Client: The target is a DUF3231 family protein from Bacillus, and the sequence may cover only one of its domains. Everything here about structure and binding is computed, not measured in any assay.
Target sequence: MLHYGEVFDIWSYLLAAQGAIASHQVFMNHTGDEDLKKFLESLIENDINSEIEELKTLLKVNGVALPPAPPERPVASIEDIPPGARINDAEIAAAVATGLAAGLVTCSQVMG
Starting binder: MRSPVRLLLRLIKLLRRILREARDKGDPESSAFAILVIVAMYVLFLAVTWLRRKSGSKGLSVSAEEIEELEEALEEFFREDLPEFLEAFRRR

Here is the predicted structure of the unmutated complex.
């Protein structure tokens, strides 16, 4: 069974993972780079969602309430985003890389 | 579940291409944003170095071979792409 520290770590990671879906959906609205867009789609669909389901199951088996998830971000055209609010491909790629680096370290501690 | 190493290798490839495109464009705005890519690559390198230090620990999900692949890709970036960008940047 999980200890309180392990529960908090898993709960916090799940909260962050759900937030990452929303932020990456925003990134997908901003990018015109097809390779980056396909990467983000694959990351959400094949990796983040799978990880979320595993963590939800682990918390439920241990009788722990799930953290809240932010709402999904709707698809939007870049033309509807004011120029000063736009995020370019370099900013997106750097943010995603930094998040994956943090997730790599955290995931190996939690799941390992 | 898919290995995170393959995702990271794909992302490194994307980051390298984005940096090279910014180098070739040469405008100040593109160059400034390219620095974010360099910082992100350094953060990835630190994370991979941390994983190497923990590779002997029980329960790690990433193999030593996978860590070596990430390290080689990151070292190639710092050995090849970063100096080329810095040379072009200084020329401006």
């Amino acid at each position: 069974m999980l200890h309180y520290g392990e529960v908090f770590d898993i709960w916090s990671y799940l909260l962050a993972a759900q937030g990452a879906i929303a932020s990456h959906q925003v990134f997908m609205n901003h990018t015109g780079d097809e390779d980056l867009k396909k990467f983000l789609e694959s990351l959400i669909e094949n990796d983040i969602n799978s990880e979320i389901e595993e963590l939800k199951t682990l918390l439920k088996v241990n009788g722990v309430a799930l953290p809240p998830a932010p709402p999904e971000r709707p698809v939007a055209s870049i033309e509807d985003i004011p120029p000063g609010a736009r995020i370019n491909d370099a900013e997106i790629a750097a943010a995603v890389a930094t998040g994956l680096a943090a997730g790599l370290v955290t995931c190996s501690q939690v799941m390992g | 579940m898919r290995s995170p190493v393959r995702l990271l290798l794909r992302l490194i490839k994307l980051l390298r291409r984005i940096l090279r495109e910014a180098r070739d464009k040469g405008d100040p705005e593109s160059s400034a944003f390219a620095i974010l890519v360099i910082v992100a690559m350094y953060v990835l390198f630190l994370a991979v170095t941390w994983l190497r230090r923990k590779s002997g620990s029980k329960g790690l999900s990433v193999s030593a071979e996978e860590i070596e692949e990430l390290e080689e890709a990151l070292e190639e970036f710092f050995r090849e792409d970063l100096p080329e960008f810095l040379e072009a940047f200084r020329r401006r």
The first mutation is S3->F, in the loop before the binder's helix 1. What does S3 do there, and how does the mutant fare?

Consultant: S3 has no steady contact with the target. The mutation is predicted to be beneficial, so F3 enters the running best. The new side chain packs on the target's L100, G103 and L104. The likely reason is that a large aromatic group covers a greasy patch that a small polar serine leaves unused.

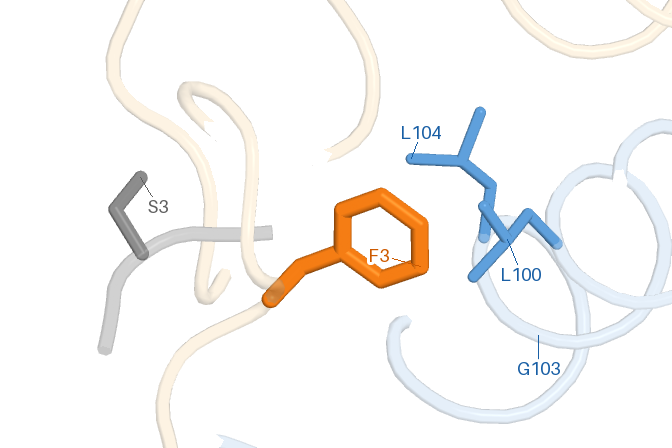
S3->F, with the old side chain in gray, the new one in orange and the target's L100, G103 and L104 in blue. The close-ups each come from a single predicted structure, whose polar contacts are dashed; the text follows the consensus of the predictions, so the two can differ.

Client: Next is L7->F, near the start of helix 1. What does L7 touch, and does a larger ring suit the spot?

Consultant: L7 packs on the target's F39, S42 and L43. The mutant is disfavored by the calculation, and L7 stays. F7 keeps all those contacts and adds D47, so lost contact isn't the problem. Perhaps the bulky, nonpolar ring is a poor match for a site that includes polar S42 and charged D47.

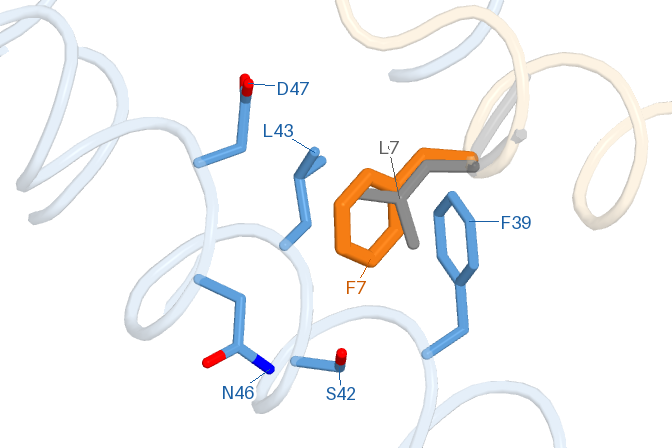
L7->F beside the target's F39, S42, L43, N46 and D47.

Client: What about A47->I, in helix 2?

Consultant: A47 is a small residue packing on the target's A101. The mutation is predicted to be strongly deleterious, and the running best is unchanged. The model no longer finds a placement it can trust, so there are no new contacts to read. Isoleucine is much bulkier than alanine, and there may be no room for it.

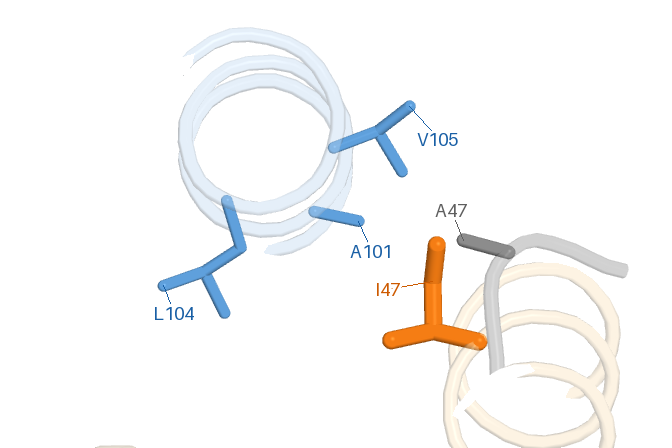
A47->I near the target's A101, L104 and V105.

Client: Then R17->Y, further along helix 1. What is at stake there?

Consultant: R17 forms salt bridges with two acidic target residues, D33 and D35. Replacing it is strongly disfavored by the calculation, so R17 stays. Here too the predicted complex loses its definition. Tyrosine carries no positive charge to answer the two acids, which is the probable cause.

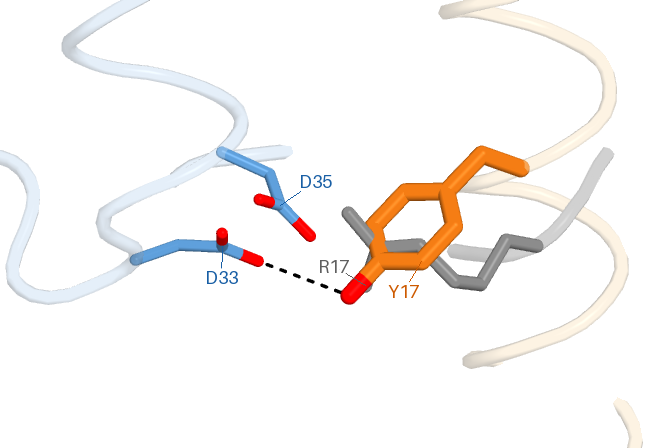
R17->Y facing the target's D33 and D35.

Client: Back to the loop: F3->A, which trims the phenylalanine now in the running best.

Consultant: F3 is the residue packing on the target's L100, G103 and L104. Its removal is predicted to be deleterious, and F3 is kept. A3 makes no steady contact, and the binder's M1 also lets go of the target's L55. Alanine is probably too small to cover the patch.

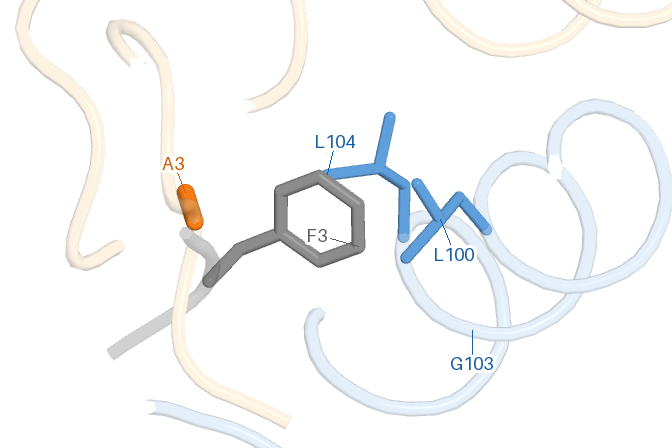
F3->A at the target's L100, G103 and L104.

Client: Position 7 again, this time L7->H. The leucine still packs on F39, S42 and L43 of the target. Does a polar ring do any better or worse than leucine?

Consultant: Better: this mutant is favored by the calculation, and H7 joins F3 in the running best. Histidine keeps the packing on all three residues and adds a hydrogen bond to the target's S42. That mix of ring and polarity plausibly suits a site that is part greasy, part polar. The gain comes even though R17 loses its salt bridge with D35, keeping the one with D33.

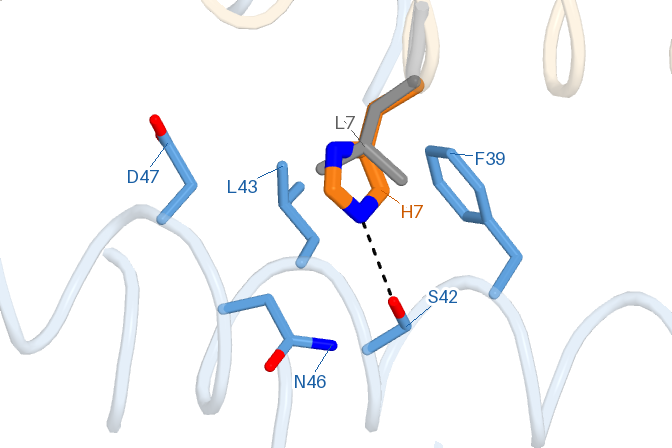
L7->H among the target's F39, S42, L43, N46 and D47.

Client: If H7 packs there and bonds to S42, what does H7->Y do? Tyrosine is also a ring with a polar group.

Consultant: It is predicted to be deleterious, so H7 remains. Y7 still packs on the target's F39, S42 and L43, touches D47 as well, and trades the S42 hydrogen bond for one to N46. R17 even regains its salt bridge with D35. On contacts alone this looks no poorer, so they don't explain the result. Tyrosine's extra size is one possibility, in line with the phenylalanine mutant.

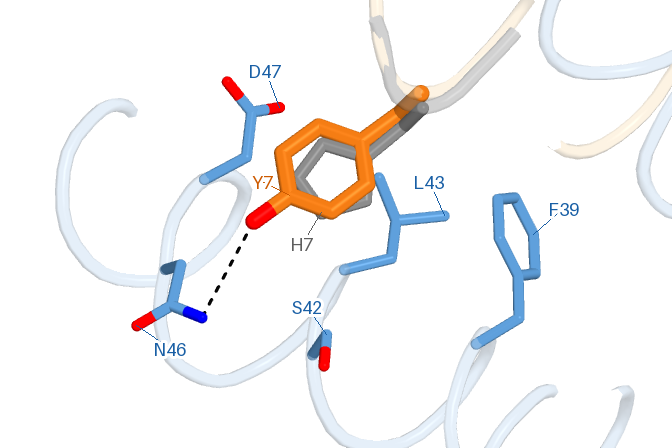
H7->Y among the target's F39, S42, L43, N46 and D47.

Client: The next mutation is P4->Y, right beside F3. What does the proline hold?

Consultant: In the running best, P4 packs on the target's L43 and D47. The tyrosine mutant is strongly disfavored by the calculation, and P4 stays. Y4 packs on the target's Y13, L100, G103 and L104, with a hydrogen bond to Y13. F3, meanwhile, leaves L100, G103 and L104 for L43 and D47. The larger ring seems to take over F3's patch, leaving F3 with a less greasy one.

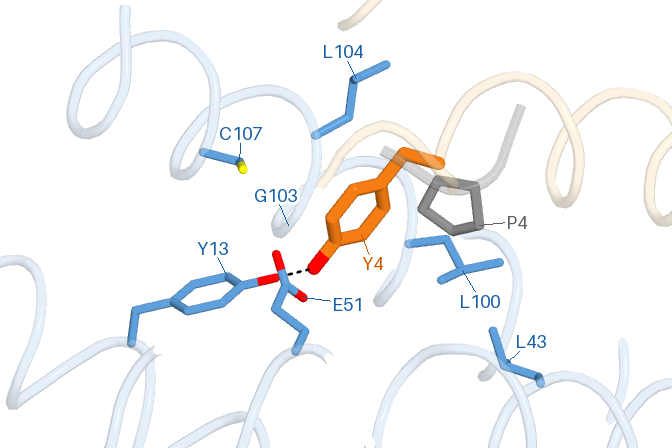
P4->Y with the target's Y13, L43, E51, L100, G103, L104 and C107.

Client: In helix 2, A40->V adds only a little bulk. What does A40 touch?

Consultant: A40 packs on the target's A94. Even this modest mutation is predicted to be deleterious, and alanine is retained. V40 still packs on A94, while contacts nearby are reshuffled: the binder's F33 gains the target's A90 and V37 loses it. The contacts don't account for the drop, though a tight fit with little room for extra bulk is a fair guess.

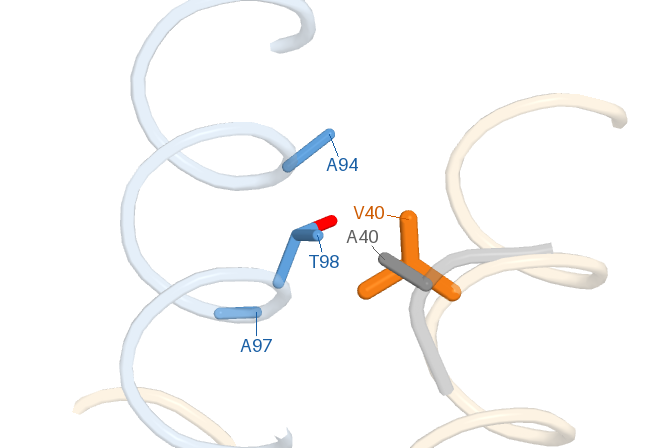
A40->V near the target's A94, A97 and T98.

Client: Now two mutations together in helix 2, L36->T and A47->G. L36 packs on the target's E91, and A47 on its A101.

Consultant: The double mutant is strongly disfavored by the calculation, so neither change is carried forward. T36 makes only faint contact with the target's A94, and G47 only faint contact with L104. Both side chains shrink, and lost packing is the likely cause, but the pair can't be separated. New hydrogen bonds from H7 and R10 to the target's S42 evidently don't compensate.

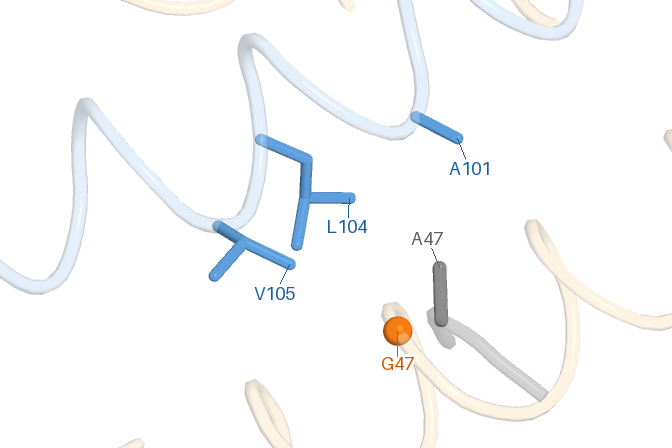
A47->G, one of the paired mutations, near the target's A101, L104 and V105.

Client: Another pair, in helix 1: L11->E and L15->K. What do those leucines cover?

Consultant: L11 packs on the target's F39, A93, V96 and A97, and L15 on A93. Together the mutations are predicted to be strongly deleterious, and both leucines stay. No dependable pose emerges. Placing charged side chains against a mostly nonpolar surface probably costs too much, though the blame can't be divided between them.

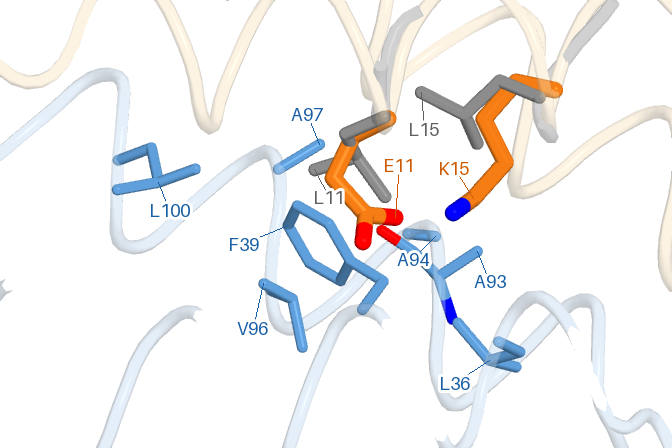
L11->E and L15->K laid onto the earlier design's pose, with the target's L36, F39, A93, A94, V96, A97 and L100.

Client: What about R17->A with F33->Y? R17 has its salt bridge with the target's D33, and the binder's F33 packs on N88 and E91.

Consultant: This mutant is strongly disfavored by the calculation, and the running best keeps R17 and F33. A17 touches nothing steadily. Y33 does well by its contacts, with a hydrogen bond to the target's N88 and packing on N88, A90 and E91. That makes the lost salt bridge the likelier culprit, but the mutations came together, so this is unproven.

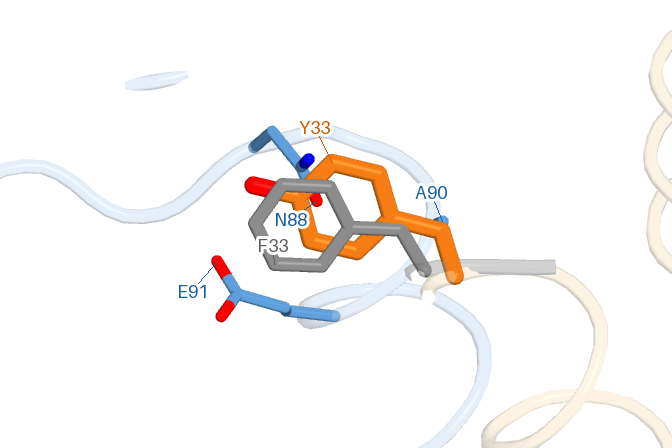
F33->Y, one of the paired mutations, beside the target's N88, A90 and E91.

Client: R17 comes up again with L14->Q and R17->V. L14 packs on the target's D35, L36 and F39, and R17 is still paired with D33.

Consultant: The pair is predicted to be strongly deleterious and is dropped. The model can't place this mutant reliably. It gives up a greasy side chain at one position and a positive charge at the other. Either loss could matter, and the result doesn't say which weighs more.

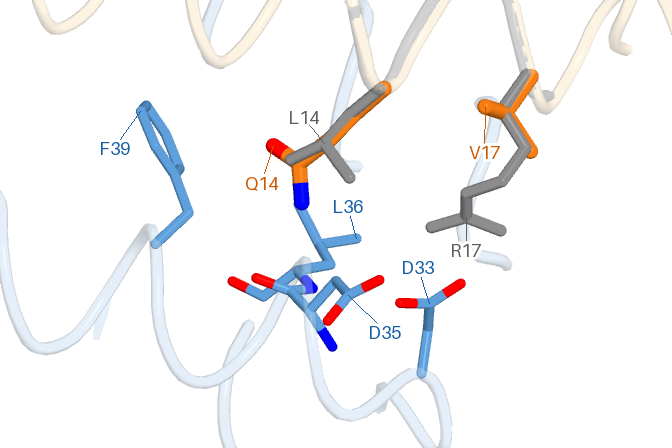
L14->Q and R17->V laid onto the earlier design's pose, with the target's D33, D35, L36 and F39.

Client: Next, L15->V with W50->V, one in each helix. L15 packs on the target's A93, and W50 on V105.

Consultant: Strongly disfavored by the calculation; L15 and W50 stay. V15 just grazes A93, V50 just grazes S108, and the whole pose shifts. F3 loses the target's L100 and G103 along the way. Valine is smaller than either original residue, so thinner packing is a reasonable inference, without showing which position matters more.

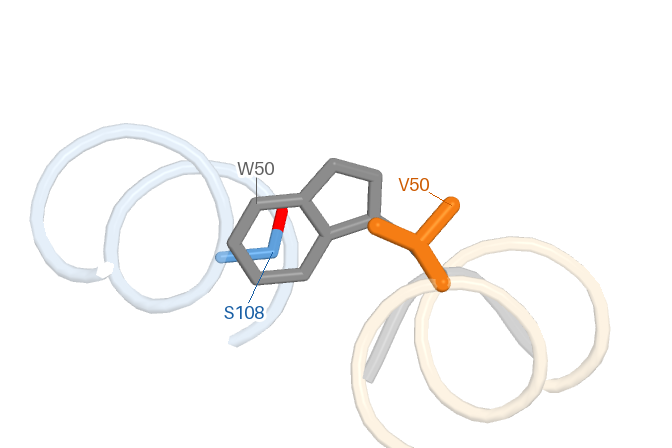
W50->V, one of the paired mutations, near the target's S108.

Client: Position 4 once more, with P4->H. The proline packs on the target's L43 and D47. Is a smaller, more polar ring than tyrosine acceptable?

Consultant: No, it is predicted to be strongly deleterious, and P4 is kept. H4 has only slight contact with D47, and F3 again loses L100 and G103. H7 gains a hydrogen bond to D47, without rescuing the mutant. As with tyrosine, changing the proline seems to disturb its neighbor F3.

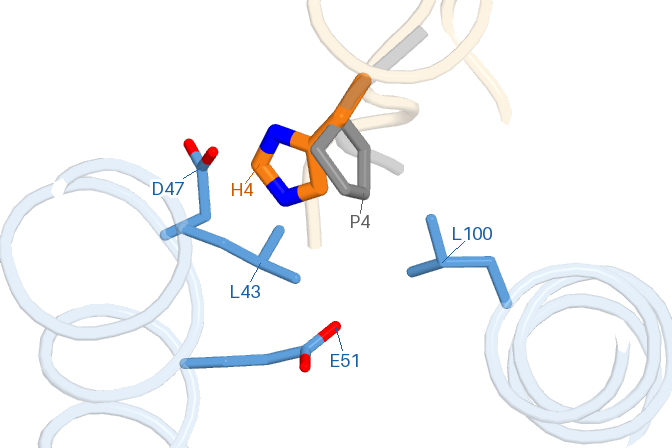
P4->H near the target's L43, D47, E51 and L100.

Client: Then M1->L with F33->D. M1 packs on the target's Y13, E51, L55 and M111, and F33 on its N88 and E91.

Consultant: The pair is favored by the calculation, so both L1 and D33 enter the running best. L1 still packs on Y13, E51 and L55, swaps M111 for C107, and its backbone hydrogen-bonds to E54. The binder's new D33 hydrogen-bonds to the target's N88 and packs on A90. A polar side chain plausibly suits N88, but neither mutation can claim the gain alone.

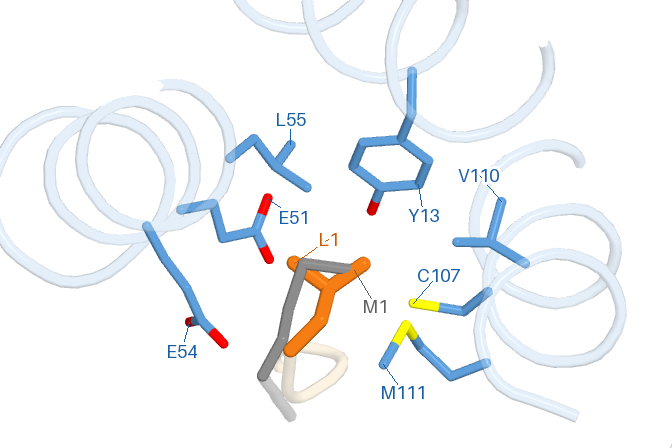
M1->L, one of the paired mutations, with the target's Y13, E51, E54, L55, C107, V110 and M111.

Client: Finally, H7->S. In the running best, H7 packs on the target's F39, S42 and L43 and hydrogen-bonds to S42, both its side chain and its backbone.

Consultant: This one is predicted to be neutral, so H7 stays. S7 gives up all of that for a hydrogen bond to D47. The new polar contact may offset the lost packing, but the contacts alone wouldn't have foretold a tie.

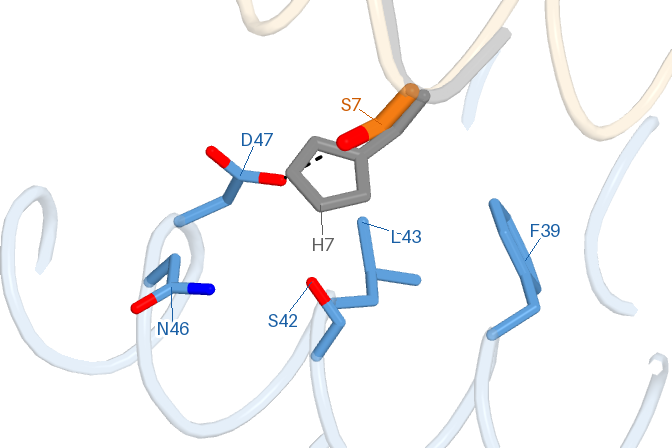
H7->S among the target's F39, S42, L43, N46 and D47.

Client: So which design comes out on top, and what does this target want?

Consultant: The best is the running best from the M1->L and F33->D mutant. It carries L1, F3, H7 and D33, and is strongly favored over the starting binder by the calculation.
Final binder: LRFPVRHLLRLIKLLRRILREARDKGDPESSADAILVIVAMYVLFLAVTWLRRKSGSKGLSVSAEEIEELEEALEEFFREDLPEFLEAFRRR

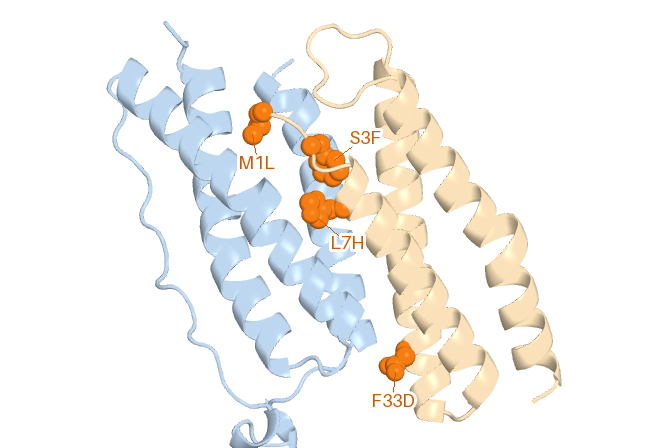
The whole final complex, with the target in pale blue, the binder in pale orange and the side chains that differ from the start as orange spheres.

Client: Which positions carry the interface, and what should a designer avoid?

Consultant: In the binder's leading loop, the predictions favor a large aromatic at position 3, over the target's L100, G103 and L104; serine and alanine both fare worse. They also favor proline at position 4, since tyrosine and histidine each fail and unsettle F3. Leucine at position 1 is promising, but was tested only alongside F33->D.

At position 7, facing F39, S42 and L43, histidine is the best supported choice, with serine about equal. Leucine is less favored, and phenylalanine and tyrosine are worse still than the residues they replaced.

Further along helix 1, keep a positive charge at position 17 for the target's acidic D33 and D35. Every mutant without it fails badly, although only the tyrosine was tried alone. Leucines at 11, 14 and 15 appear to supply greasy packing, and polar, charged or smaller replacements there look risky, but all of those came in pairs.

In helix 2, the small alanines at 40 and 47 sit against the target's A94 and A101, and the predictions disfavor added bulk at both. Trimming position 47 to glycine, or L36 or W50 to something smaller, also appears unwise, again on paired evidence. Position 33 seems to accept a polar aspartate near N88, with the same doubt as position 1.

The broad lesson is to match greasy with greasy and charge with opposite charge, and to keep side chains small where the helices run close. Contacts alone are an imperfect guide: several mutants here kept or gained them and were still predicted to be worse.